# Reviewing a nanobody against an ABM domain protein

A valine on a helix, with an aspartate about one turn away, marked the site on this ABM domain-containing protein from Micrococcales. Nothing was tested at the bench, so all structures and binding effects here are computed predictions.

Target sequence: MSIVVVARLFPKPGRKADFLAALEAASPAIHAERGCELYAGHEAPDGSLVLIEKWATQADLDAHAVGEPVLAYRAAKAEFEERPPVVEALVPLGYGDATRGTV

Starting nanobody: QVQLVESGGGPVEAGGSLRLSCAASGRISDKYVMAWFRQAPGKEREFLSVLFWNTGYSSIADSVKGRFTMSRDPAKITVYLQMNGLKPEDTAVYYCAATGGGYGLNFKGPSTYDDWGQGTQVTVSS

Numbering runs sequentially along each chain and follows no antibody scheme. Every swap was made in the nanobody, on the best design so far, called the parent sequence.

## 1. Y32I

Y32, in CDR1, had no steady contact with the target. Its swap to isoleucine underperformed in silico and was dropped. The model could not place the variant with confidence. Contacts did not explain this, though the tyrosine may have supported the nanobody's own loops.

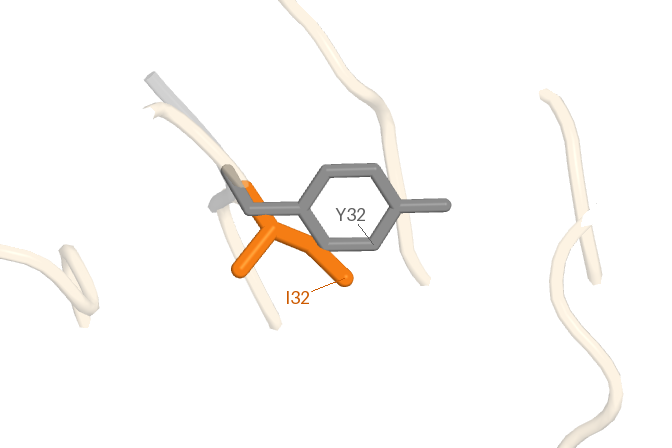
Y32I overlaid on the parent's pose, with the old side chain gray and the new one orange; target residues, blue in these close-ups, are too distant to appear. Only one of the repeated predictions is pictured each time, with dashes for its possible hydrogen bonds; the discussion ignores those that don't recur across predictions.

## 2. N106D and K108R

In CDR3, N106 grazed target L71 and R74, while K108 packed against L71. The double swap was predicted to bind more tightly and became the parent sequence. R108 kept the L71 contact, and D106 made no steady one in this structure. An acid near target R74 could have helped, as could arginine's broader tip, but neither swap was tested alone.

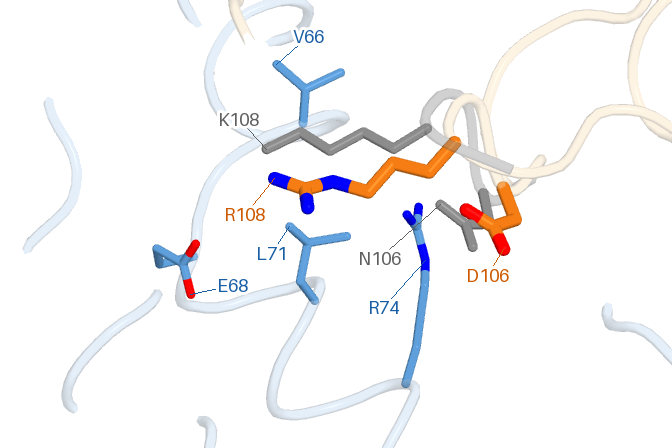
N106D and K108R with target V66, E68, L71 and R74.

## 3. S59N and F107W

S59 in CDR2 and F107 in CDR3 both rested on target V66. With asparagine and tryptophan in their places, the nanobody was far less likely to bind, by the model, and the parent sequence stayed. No reliable pose emerged. Both replacements were larger, so either may have crowded the valine.

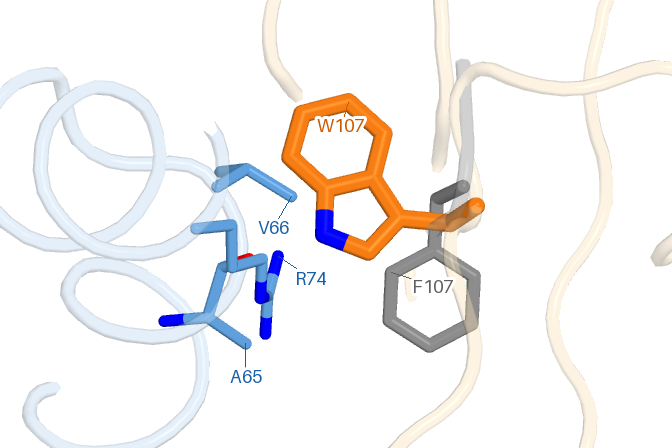
F107W overlaid on the parent's pose, with target A65, V66 and R74.

## 4. Y57V

Y57, in CDR2, lay against target D62 and A63. Valine here was expected to enhance affinity and was carried forward. V57 kept both contacts and added target A59. Elsewhere on the nanobody, T55 also reached A59 and V50 met target V66. Target alanines offer little relief for a large ring, so a compact side chain probably let CDR2 settle closer to the helix.

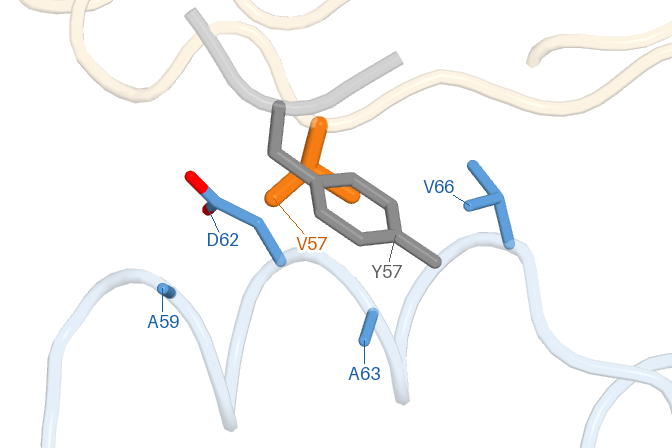
Y57V with target A59, D62, A63 and V66.

## 5. G101L

G101, in CDR3, made no lasting target contact. The leucine variant performed about the same in silico and was not kept. L101 only brushed target D62, a charged partner with little to offer a hydrocarbon side chain.

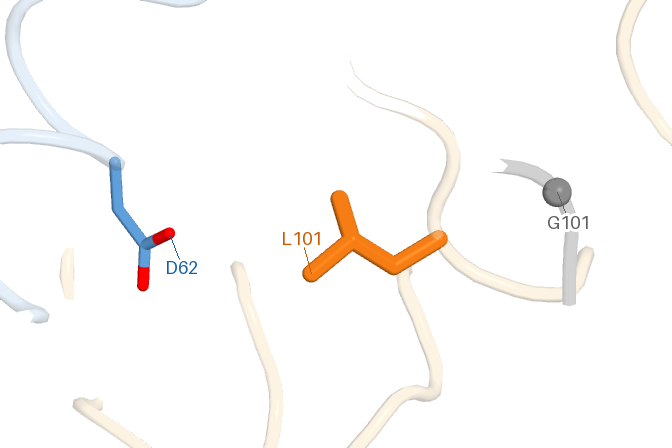
G101L with target D62.

## 6. V50W and F52Y

These CDR2 swaps replaced V50, which touched target V66, and F52, which packed on target D62 and V66. Predicted binding was much weaker, and both were discarded. The complex could not be modelled confidently. Tryptophan's bulk or tyrosine's hydroxyl might have disrupted the packing around the valine, but this round could not separate them.

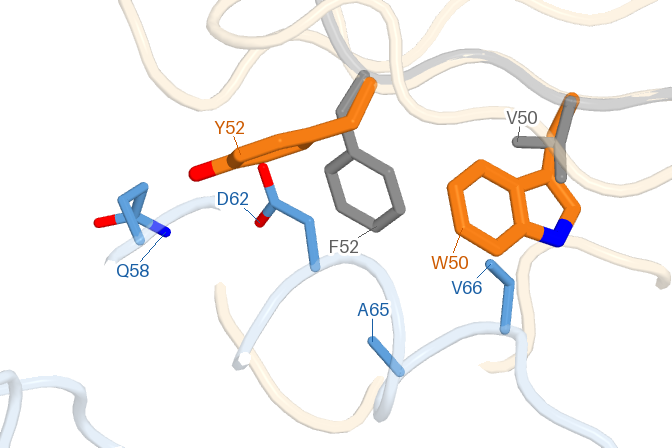
V50W and F52Y overlaid on the parent's pose, with target Q58, D62, A65 and V66.

## 7. F52N and Y103V

F52 covered target D62 and V66. Y103, in CDR3, hydrogen-bonded to target Q58 and D62 and packed against L61, A65 and A89. Swapping both underperformed badly in silico, leaving the parent sequence in place. No dependable pose was found. Two aromatic rings had gone at once, and either loss could have been responsible.

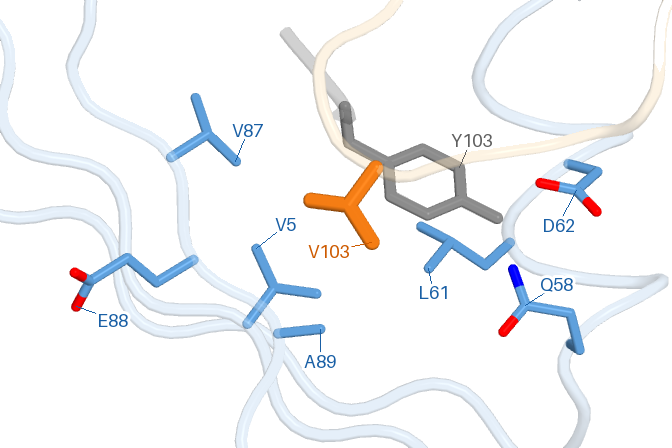
Y103V with target V5, Q58, L61, D62, V87, E88 and A89.

## 8. G104W and F107I

In CDR3, G104 lightly touched target R74, P85 and V87, and F107 sat on V66. The pair of swaps was expected to reduce affinity and was set aside.

W104 packed on target V87 and made a backbone hydrogen bond to R74, I107 still touched V66, and nanobody L105 gained target P85. However, the nanobody lost the contacts of V50 with V66 and V57 with A63, along with the hydrogen bond from Y103 to Q58. It seemed to have traded its fit on the helix for contacts toward the strand.

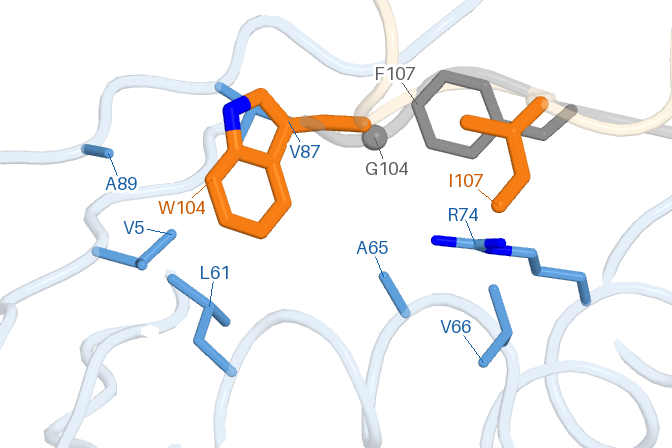
G104W and F107I with target V5, L61, A65, V66, R74, V87 and A89.

## 9. F52Y

This swap alone added a hydroxyl to the ring lying on target D62 and V66. The variant was predicted to bind far more weakly and was not adopted. Y52 still packed on both residues and also touched target A65, so the contacts did not explain the drop. One possibility was that the hydroxyl became buried without a hydrogen-bond partner. This swap could have accounted for round 6 without any contribution from V50W.

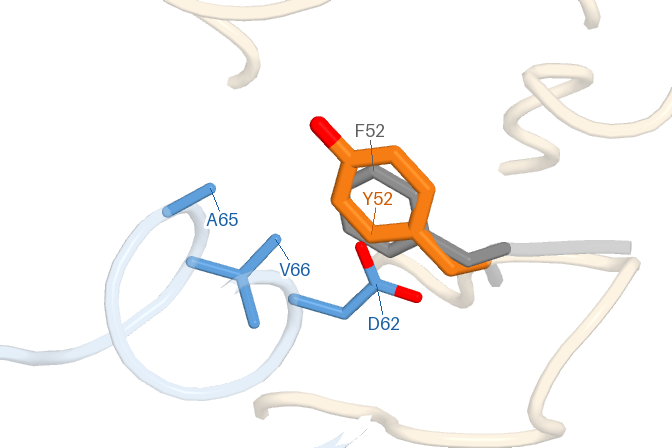
F52Y with target D62, A65 and V66.

## 10. F52L and G104R

Leucine replaced F52 over target D62 and V66, and arginine replaced G104, which skimmed target R74, P85 and V87. By the model, binding became much less likely, so the parent sequence stood. The variant's placement was uncertain. Leucine may have filled the ring's space poorly, or the new positive charge may have been repelled by target R74.

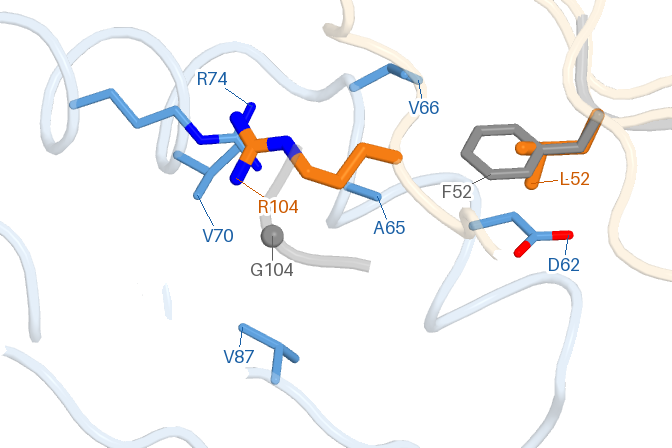
F52L and G104R overlaid on the parent's pose, with target D62, A65, V66, V70, R74 and V87.

## 11. R108E

R108 packed on target L71, and glutamate reversed its charge. This swap underperformed in silico and was left behind. E108 scarcely reached L71, although nanobody Y103 picked up target V87. The shorter side chain probably covered the leucine less well, and its negative charge may have sat poorly near target E68.

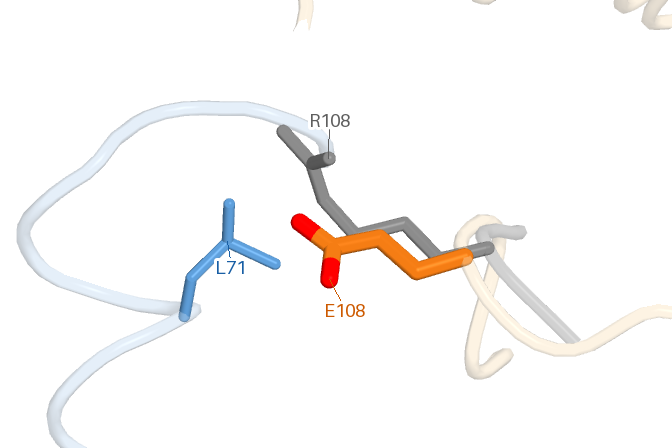
R108E with target L71.

## 12. N54K and Y103A

N54, in CDR2, made only glancing contact with target Q58. Y103 still had its hydrogen bonds to target Q58 and D62 and its packing on L61, A65 and A89. Together the swaps outperformed the parent sequence in silico and replaced it.

K54 had no steady contact. A103 gave up the tyrosine's partners and packed on target V87 and E88, while nanobody F107 gained target A65. Removing the ring may have let CDR3 lie closer to the strand, though lysine could also have helped near this acidic surface. Tyrosine was evidently dispensable here, which cast more suspicion on F52N in round 7.

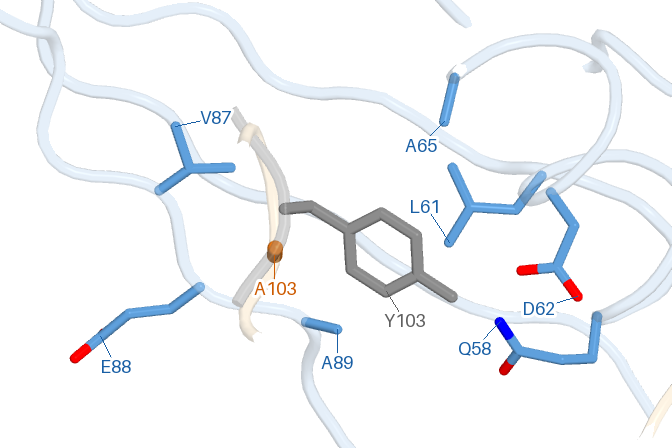
Y103A with target Q58, L61, D62, A65, V87, E88 and A89.

## 13. S58T and G101L

Neither S58 in CDR2 nor G101 in CDR3 had a steady target contact. The combination was predicted to bind more weakly and was dropped. Both new residues also stayed clear of the target, so contacts offered no explanation. G101L had been neutral in round 5, which pointed toward S58T, but the parent sequence had changed since then.

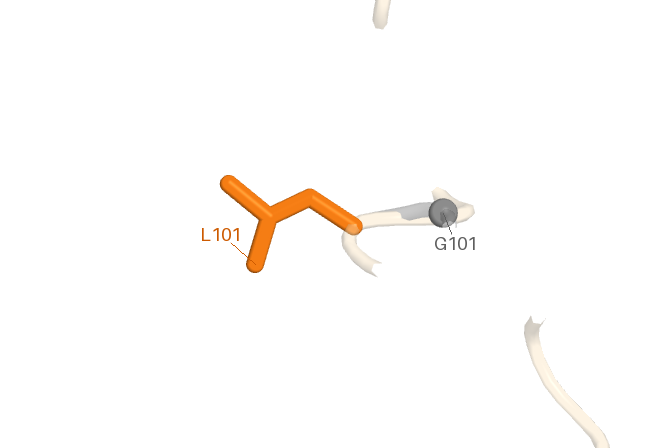
G101L, with no target residue near enough to draw.

## 14. K31N

K31, in CDR1, had no regular partner on the target. Asparagine left expected affinity essentially unchanged, and lysine was retained. N31 made no steady contact either, consistent with a position outside the interface.

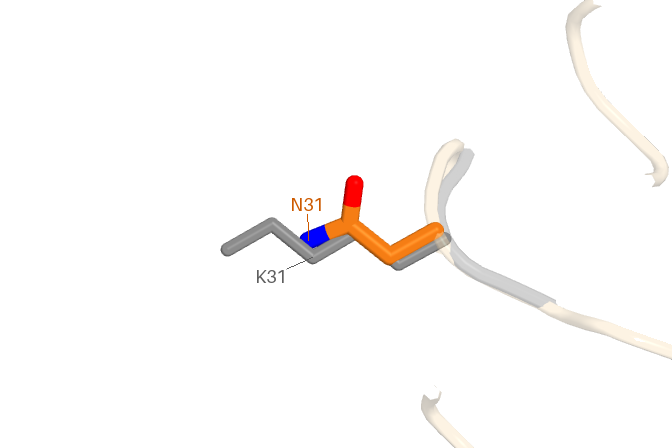
K31N, with no target residue close enough to show.

## 15. V57N and L105E

V57 packed on target A59, D62 and A63, while L105 in CDR3 hydrogen-bonded through its backbone to target R74. These swaps were expected to reduce affinity sharply and were not kept. The model settled on no convincing pose. Asparagine may have suited the nonpolar alanines poorly, and glutamate may have unsettled the loop despite the nearby arginine.

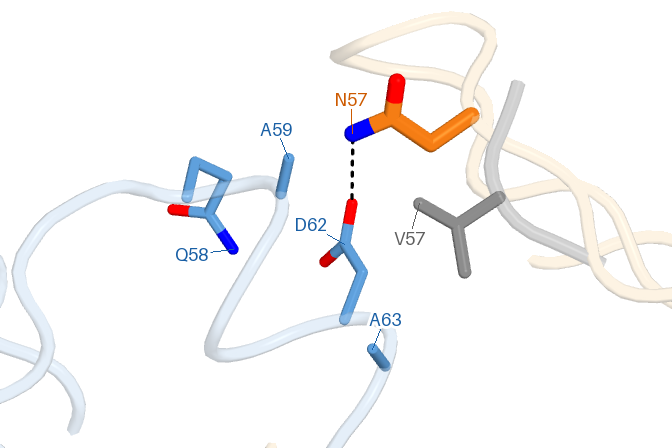
V57N overlaid on the parent's pose, with target Q58, A59, D62 and A63.

## 16. V50L and R108M

V50 touched target V66, and R108 lay on target L71. The variant fell far below the parent sequence in silico and was discarded. L50 still met V66, and M108 touched both V66 and L71, but nanobody F107 lost target A65 and V66. Either new side chain may have displaced that ring, and the loss of positive charge could also have mattered.

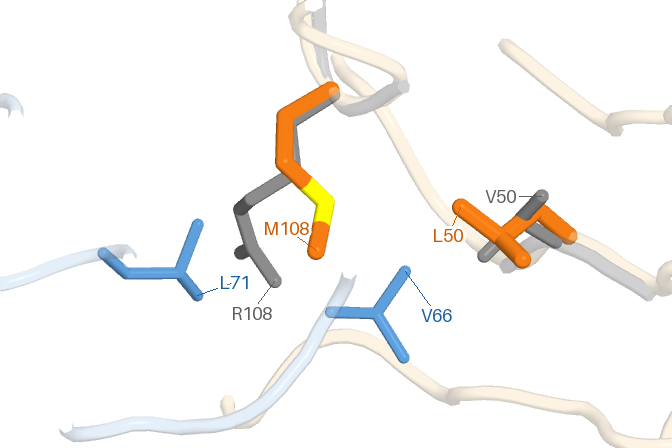
V50L and R108M with target V66 and L71.

## What the predictions favor

The best design came from round 12 and carried N54K, Y57V, Y103A, N106D and K108R. It far outperformed the starting nanobody in silico, with a confidently modelled interface.

Final nanobody: QVQLVESGGGPVEAGGSLRLSCAASGRISDKYVMAWFRQAPGKEREFLSVLFWKTGVSSIADSVKGRFTMSRDPAKITVYLQMNGLKPEDTAVYYCAATGGGAGLDFRGPSTYDDWGQGTQVTVSS

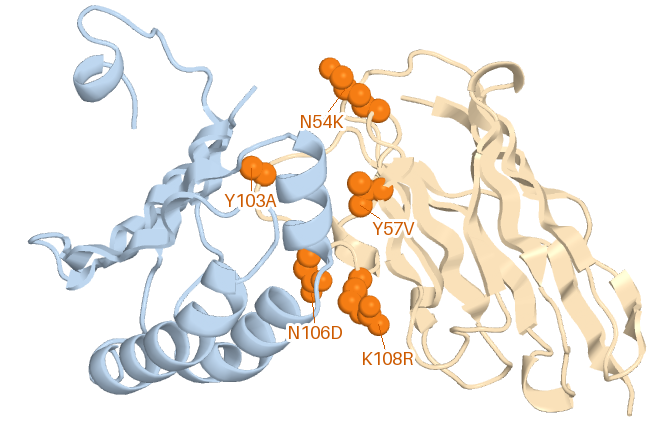
The final complex, with the target pale blue, the nanobody pale orange and side chains that differ from the start as orange spheres.

The predictions favored a close, mostly nonpolar fit around target V66, supplied by nanobody V50, F52, S59 and F107. Phenylalanine at 52 had the clearest support, since even tyrosine was predicted to weaken binding greatly. Every variant enlarging 50 or 59, or replacing F107, also fared worse, although all involved paired swaps.

Along the same helix, the model preferred compact, nonpolar valine at nanobody position 57 over target A59 and A63, with nanobody T55 hydrogen-bonding to target D62. In CDR3, the best design placed a small alanine at 103 against target V87 and E88 and kept glycine at 104. Target R74 bonded to the backbone of nanobody L105 and, in the final structure, formed a salt bridge with D106. A long, positive side chain at nanobody position 108 suited target L71. The nanobody's own framework D62 remained close to target E68, a like-charge pairing that no round tested.

The predictions argued against added bulk around target V66, polar groups at nanobody position 52, an acid at 108, and new contacts gained at the expense of the fit on the helix.